User: The target is integration host factor from Thermoleophilia.

Target sequence: MNATATVAESTQVAATPQHLKALERANEVRLARAELKRRVASGELSVAEVVLSRPWEARSMAVSDLLMSQRRWGRTRCRKLLISIPITENKQVGTMTERQVLALAAAL

Starting nanobody sequence: QVQLQESGGGLVQPGGSLRLSCAASGFTFSSASMYWVRQAPEKGLEWVSTITSRKGRTYYKDSVKGRFTVSRDNAKNTLYLQMNSLKPEDAAQYYCATILLEGGIYLYYRGQGTQVTVSS

The predicted pose of the binder on its target:
């Protein structure tokens, strides 16, 4: 995550074709993730569905960040859930085990 | 004691259909979300479908959407998976599963599975 936004912006190299292509890819991930978060916040997309399907734009998201994209989900509620499974707070969506995926989806 | 028993697997041709059943006991079925997962030889477990306990919301892996339908009969404690338009890549051991909250911890339960084979 940090590398996508920070490294691409901080290189300050001339806009070569390869550099522009890298910036476009980083922007695609950023925009897709923002749209995913918007749909979660609006209720259009359930976090259970995201956790089960693990779409490409979500795979490097922390599970805690995904959970807190839901309305009325703050840090305390998120921590309580993650402890009960258990899953560490910095676990990425794409690296959860199948057991963790199913358990998290059941709790939502 | 939680028990999950799958049935209904078999050999079908590509494009064929099967209906899997999962008989459940030892827990309050109507209060549990239920899952279908599958495993092809030498591959990991793969989530296929979910049906929640409340409202009966259903979720599907993208590759099976429109072809598979999960359902449940709470009066019979039975979970179903209707599989239509079967493809060779759907061939696997199919398991029903559930996750139950016991003593503050989520516990995973899975049946013995039923084999689905797709060949011409």
């Amino acid at each position: 995550m940090n590398a996508t936004a920070t490294v691409a912006e901080s290189t300050q190299v001339a806009a070569t074709p390869q550099h522009l292509k890298a910036l476009e890819r980083a922007n695609e991930v950023r925009l897709a993730r923002a749209e995913l978060k918007r749909r979660v916040a609006s209720g259009e997309l359930s976090v259970a569905e995201v956790v089960l399907s693990r779409p490409w734009e979500a795979r490097s998201m922390a599970v805690s960040d995904l959970l807190m994209s839901q309305r009325r989900w703050g840090r305390t509620r998120c921590r309580k859930l993650l402890i009960s499974i258990p899953i560490t707070e910095n676990k990425q969506v794409g690296t959860m085990t199948e057991r963790q995926v199913l358990a998290l989806a059941a709790a939502l | 004691q939680v028990q999950l028993q799958e049935s209904g697997g078999g050999l079908v041709q590509p494009g064929g259909s099967l209906r899997l059943s999962c008989a459940a006991s030892g827990f309050t079925f109507s209060s549990a979300s239920m899952y279908w997962v599958r495993q092809a030889p030498e591959k990991g477990l793969e989530w296929v479908s979910t049906i929640t306990s409340r409202k009966g919301r259903t979720y599907y892996k993208d590759s099976v959407k429109g072809r598979f339908t999960v359902s449940r009969d709470n009066a019979k404690n039975t979970l179903y998976l209707q599989m239509n338009s079967l493809k060779p890549e759907d061939a696997a051991q199919y398991y029903c599963a559930t996750i139950l909250l016991e003593g503050g911890i989520y516990l995973y339960y899975r049946g013995q599975g039923t084999q689905v084979t797709v060949s011409s």

Every structure and outcome here is predicted, and none is measured.

What do Y35L in the binder's CDR1 and I105Q in its CDR3 do?

Reply: This round is predicted to weaken binding, so the starting design remains the parent sequence, the best so far. Position 35 loses its ring and hydroxyl, and 105 turns polar. Neither design has a reliable pose, so contacts cannot explain the difference.

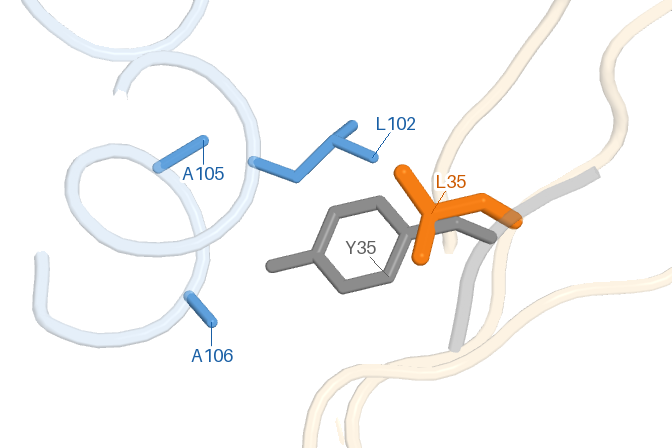
Y35L is shown with target L102, A105 and A106, with the old side chain gray, the new one orange and target residues blue. Dashes in these pictures mark polar contacts in a single prediction; only those that persist from model to model count as bonds in the text.

User: What about Y35M with Y106I in CDR3?

Reply: The pair is predicted to be deleterious and is dropped. Two tyrosines become nonaromatic, hydrophobic residues, but the binder's placement is still uncertain and the cause stays open.

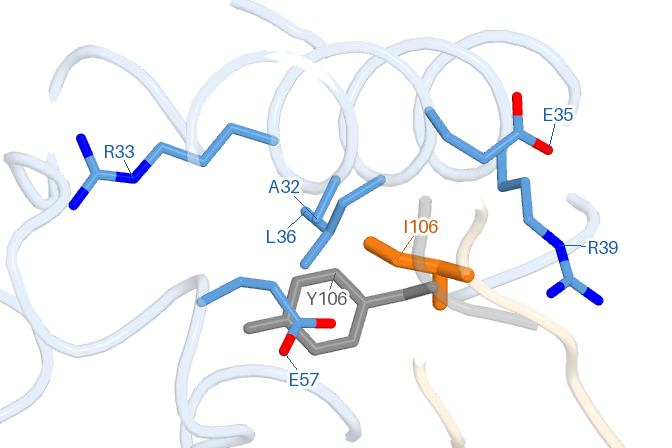
Y106I is shown with target A32, R33, E35, L36, R39 and E57, with the old binder laid onto the new pose.

User: And Y59L in CDR2 with I99V in CDR3?

Reply: These edits are predicted to improve binding, and both enter the parent sequence. The model now settles on a pose, with binder L59 against target E49 and binder V99 against the helical target residues L102 and A103. Both new side chains are smaller and may let the binder sit closer, though their separate effects are unknown.

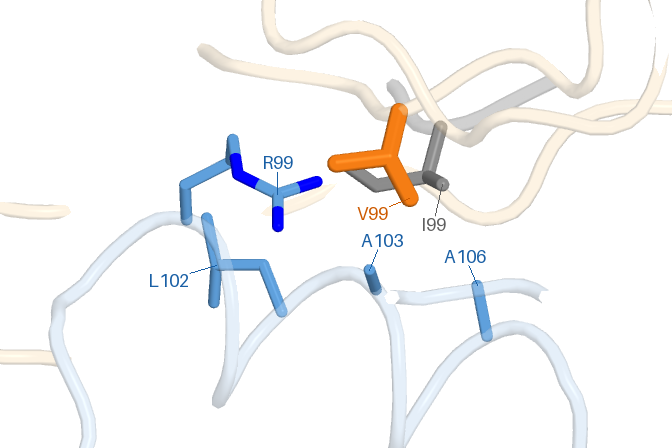
I99V is shown with target R99, L102, A103 and A106.

User: What happens with Y35I and a reversal, V99I?

Reply: The combination is computed to be unfavorable and is not kept. In the parent sequence, Y35 hydrogen-bonds to the backbone of target L102 and A106 and rests against L102. An isoleucine side chain cannot make those bonds, and the extra carbon at binder 99 may crowd the helix. The pose becomes uncertain again.

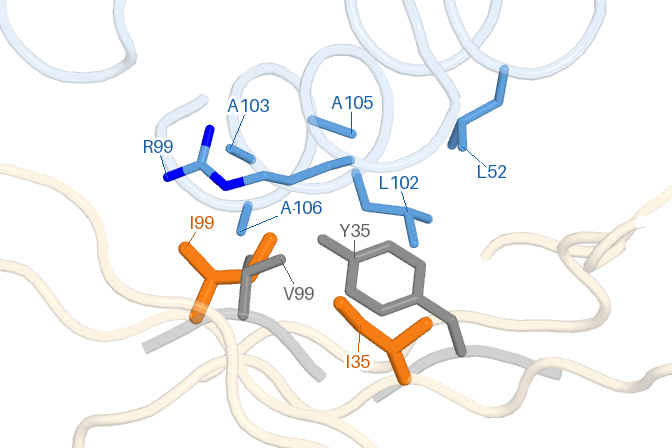
V99I and Y35I are shown with target L52, R99, L102, A103, A105 and A106.

User: How do S33F and Y35F in CDR1 fare with V99R?

Reply: They are predicted to destabilize the complex greatly, and the parent sequence stands. Binder S33 only grazes target A106, and phenylalanine adds considerable bulk there. Y35F removes the hydrogen-bonding hydroxyl, while V99R puts a long, charged side chain where valine meets target L102 and A103. Any of these could explain why no dependable pose remains.

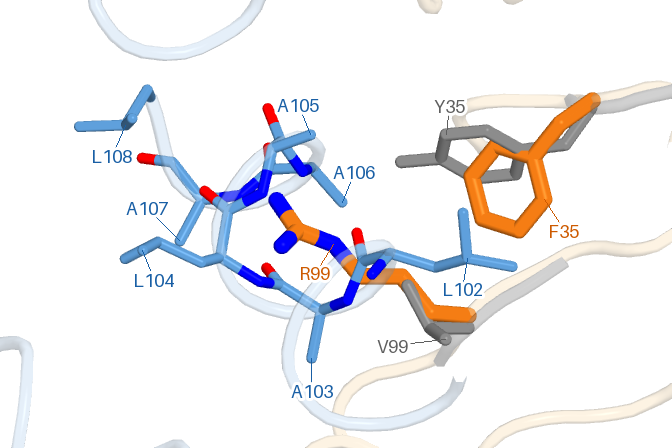
V99R and Y35F are laid onto the earlier pose, with target residues L102 through L108.

User: What about Y35D with Y108R in CDR3?

Reply: This round is predicted to impair binding severely and is discarded. Both binder tyrosines lie against target L102, and Y108 also contacts target R99. Charged replacements probably cover the leucine poorly, and the new arginine may repel target R99, although the variant cannot be placed reliably.

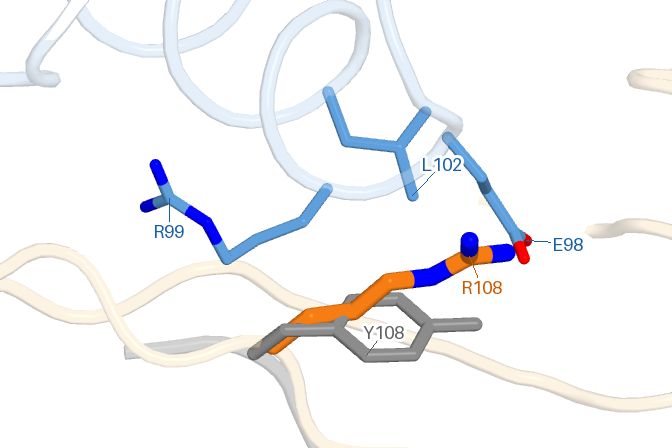
Y108R is laid onto the earlier pose, with target E98, R99 and L102.

User: Suppose the edits are L59Y and Y106A?

Reply: They are predicted to be strongly deleterious, so neither is kept. Binder Y106 spans target S84, I85, A103 and A107, and its backbone hydrogen-bonds to target R99. Alanine could cover little of that surface. The contact of binder L59 with target E49 may suffer too, but the new pose is too uncertain to tell.

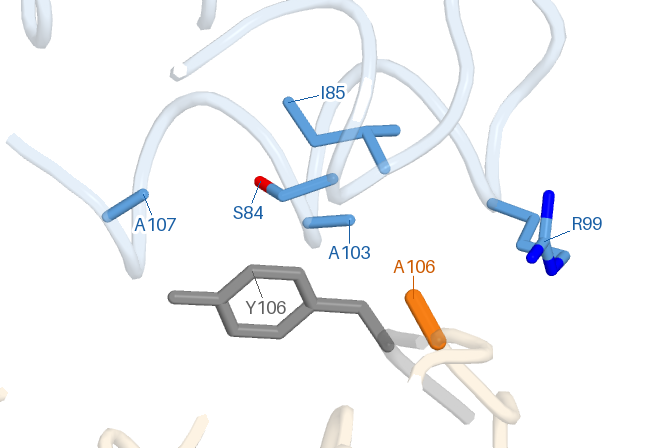
Y106A is shown with target S84, I85, R99, A103 and A107.

User: What do Y35R, L59R and V99Y do together?

Reply: The trio is computed to be highly unfavorable, leaving the parent sequence unchanged. Arginine at binder 59 could in principle pair with target E49, yet no credible pose emerges. Losing the Y35 ring and pushing a tyrosine into valine's place beside target L102 and A103 are both plausible costs.

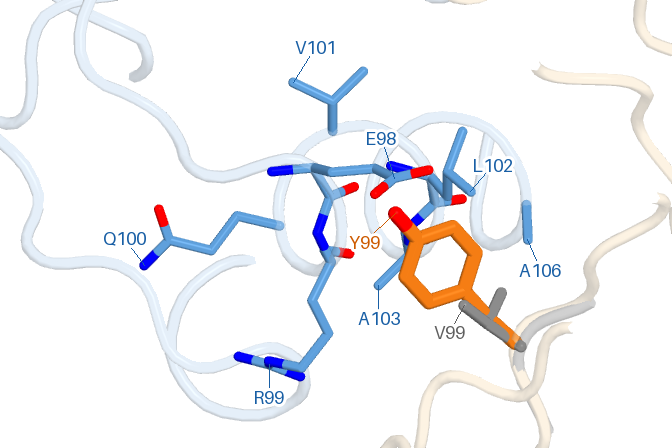
V99Y is laid onto the earlier pose, with target E98 through A103 and A106.

User: How about S33A with G103S and I105R in CDR3?

Reply: These edits are predicted to be roughly neutral and are not carried forward. Binder 33 loses its faint contact with target A106, binder 105 stops brushing target S84, I85 and P86, and binder 103 has no lasting contact either way. A hydrogen bond from binder R54 to the backbone of target L108 also disappears, suggesting that these contacts contribute little.

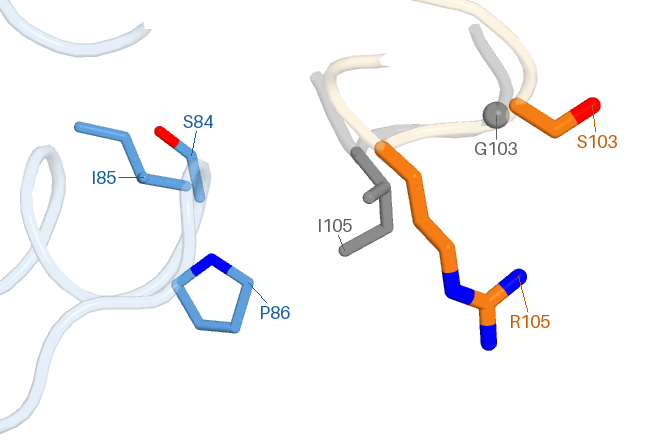
I105R and G103S are shown with target S84, I85 and P86.

User: What about K55R in CDR2 with Y108L?

Reply: This round is predicted to strengthen binding greatly, and both edits join the parent sequence. Binder L108 lies against target R99 and L102, as the tyrosine does. Framework residues V37 and W47 now reach target L102, and the W47 backbone hydrogen-bonds to target E98. Binder R54 loses its bond to target L108, and binder Y106 leaves target A103.

The smaller leucine may let the framework approach the helix. Binder 55 makes no persistent contact before or after, but a contribution from K55R cannot be excluded.

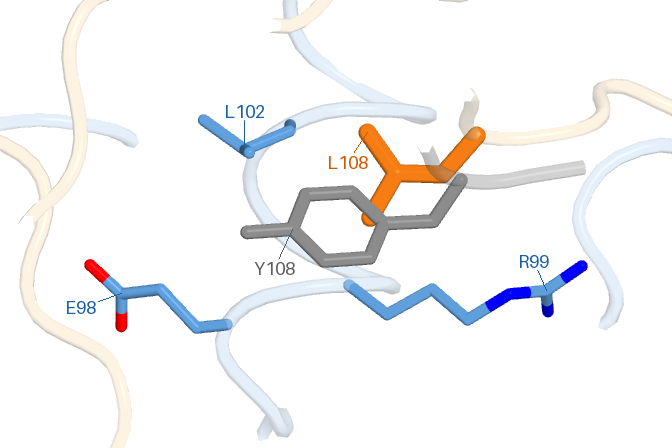
Y108L is shown with target E98, R99 and L102.

User: And T50R in CDR2 with I105L and Y106L?

Reply: Together they are predicted to stabilize the complex, giving a new parent sequence. Where binder T50 only skims target L52, the longer R50 hydrogen-bonds to the backbone of target A105. Binder 105 stays against target S84.

Binder L106 keeps the packing and the backbone-to-backbone bond with target S84, trades target I85 and A107 for A103, and bonds through its backbone to target R99. The added bonds may outweigh the lost packing of binder V37 on target L102 and binder L45 on target E98, but no single edit can take the credit.

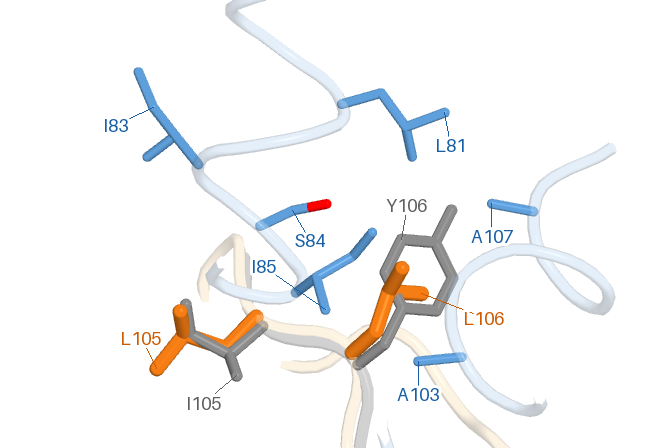
Y106L and I105L are shown with target L81, I83, S84, I85, A103 and A107.

User: What if R50T, L59Y and L105I restore three starting residues?

Reply: That is predicted to weaken binding sharply, so the parent sequence stays. Binder T50 rests on target L52 instead of bonding to A105, and binder I105 only grazes target I83, S84 and R99. Binder Y59 keeps target E49 while adding L52 and a hydrogen bond to S46. Extra contacts at one position do not guarantee a better interface overall.

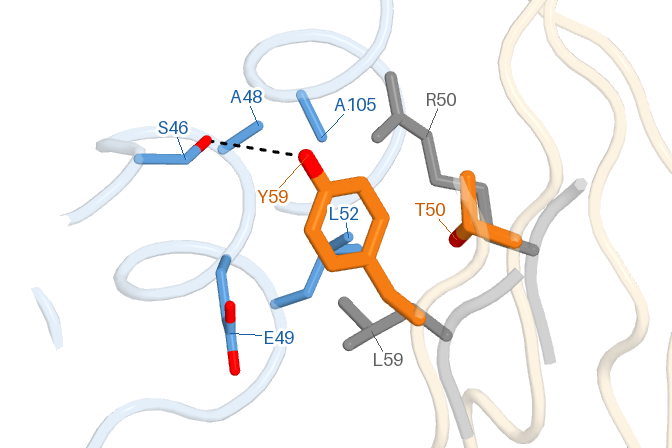
L59Y and R50T are shown with target S46, A48, E49, L52 and A105.

User: How do G104R and L106E in CDR3 fare?

Reply: They are predicted to impair binding and are dropped. Binder 104 brushes target S84 either way. Binder E106 retains its contacts with S84 and shifts from target A103 to I85 and A107, but loses the bond to target R99. Placing a carboxylate against this largely nonpolar patch probably carries a desolvation cost.

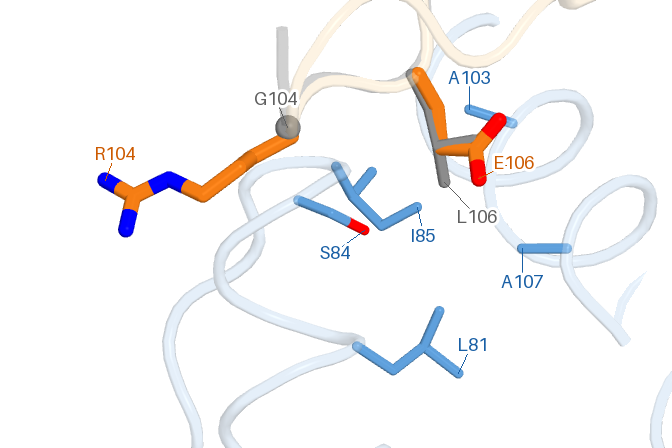
L106E and G104R are shown with target L81, S84, I85, A103 and A107.

User: What about R50W with G104T?

Reply: The pair is predicted to be about neutral, and the parent sequence is retained. Binder W50 gives up the bond to target A105 and lies against target A48 and L52, while binder R57 gains a salt bridge to target E49. These changes may offset one another. Binder T104, like glycine, hardly meets target S84.

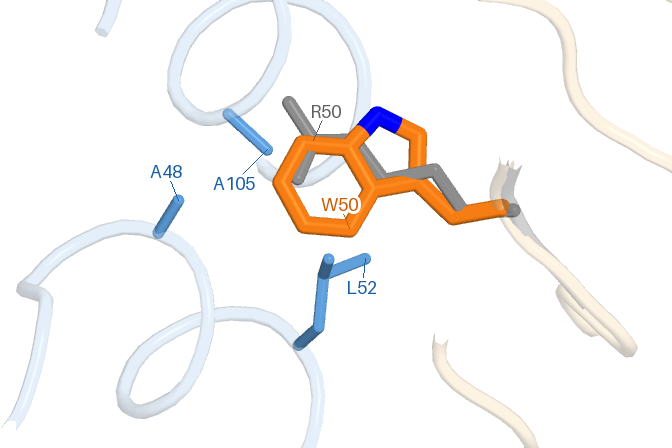
R50W is shown with target A48, L52 and A105.

User: And L106I with L108T?

Reply: This round is computed to be very unfavorable and is not adopted. Binder I106 touches target I85 and A103 but loses the backbone bonds to target S84 and R99. Binder T108 keeps target R99 but loses L102. Binder L105 also leaves target S84, although binder L45 regains target E98. Both replacements branch close to the backbone, which may disturb the loop's fit.

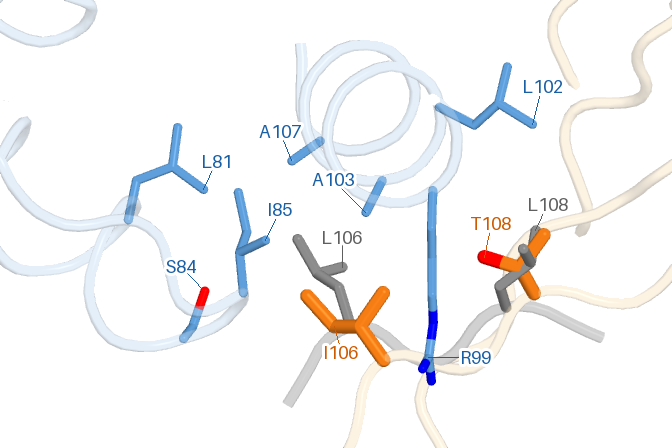
L106I and L108T are shown with target L81, S84, I85, R99, L102, A103 and A107.

User: What do L59Y and V99M do?

Reply: They are predicted to destabilize the complex severely and are set aside. In the parent sequence, L59 meets target E49 and V99 nestles against target L102, A103 and A106. With both enlarged, no reliable pose remains. Crowding is a reasonable inference, though it cannot be assigned to either edit alone.

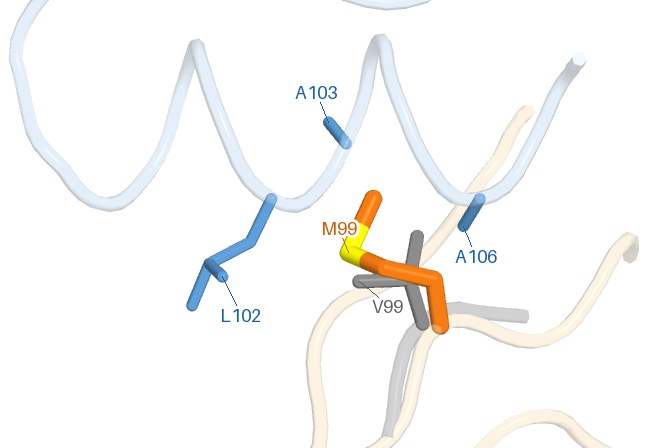
V99M is laid onto the earlier pose, with target L102, A103 and A106.

User: Which design is best overall?

Reply: The design carrying T50R, K55R, Y59L, I99V, I105L, Y106L and Y108L. It is predicted to improve binding greatly over the start, and its interface is modelled with confidence.

Final sequence: QVQLQESGGGLVQPGGSLRLSCAASGFTFSSASMYWVRQAPEKGLEWVSRITSRRGRTLYKDSVKGRFTVSRDNAKNTLYLQMNSLKPEDAAQYYCATVLLEGGLLLLYRGQGTQVTVSS

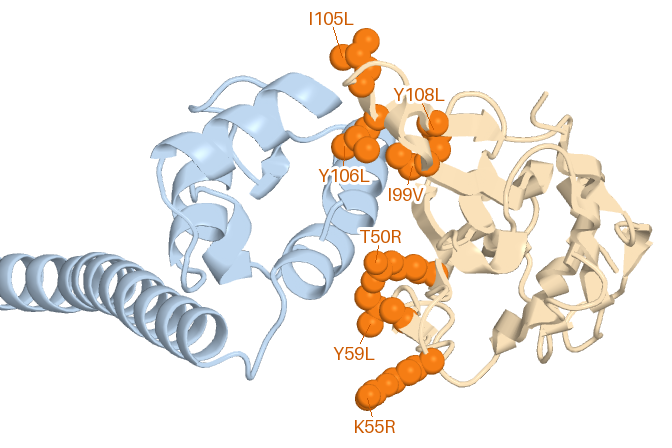
The whole final complex is shown with the target pale blue, the binder pale orange and side chains that differ from the start as orange spheres.

User: What does this target want from a binder?

Reply: The predictions favor compact hydrophobic side chains and hydrogen bonds to backbone, centered on the target helix around L102. Binder 35 favors tyrosine, whose ring covers target L102 while its hydroxyl reaches the backbone. Valine suits binder 99, against target L102, A103 and A106. Leucine suits binder 108 against target R99 and L102, binder 59 against target E49, and binder 105 and 106 against target S84, with the backbone of 106 bonded to target S84 and R99. Framework W47 adds packing on target L52.

Binder 50 accepts either arginine for hydrogen bonding or tryptophan for packing, and binder 103 and 104 appear tolerant. The predictions disfavor designs that replace Y35, enlarge binder 59 or 99, put alanine, glutamate or isoleucine at binder 106, or put arginine or threonine at binder 108. Because every round combines edits, each of these preferences is an inference.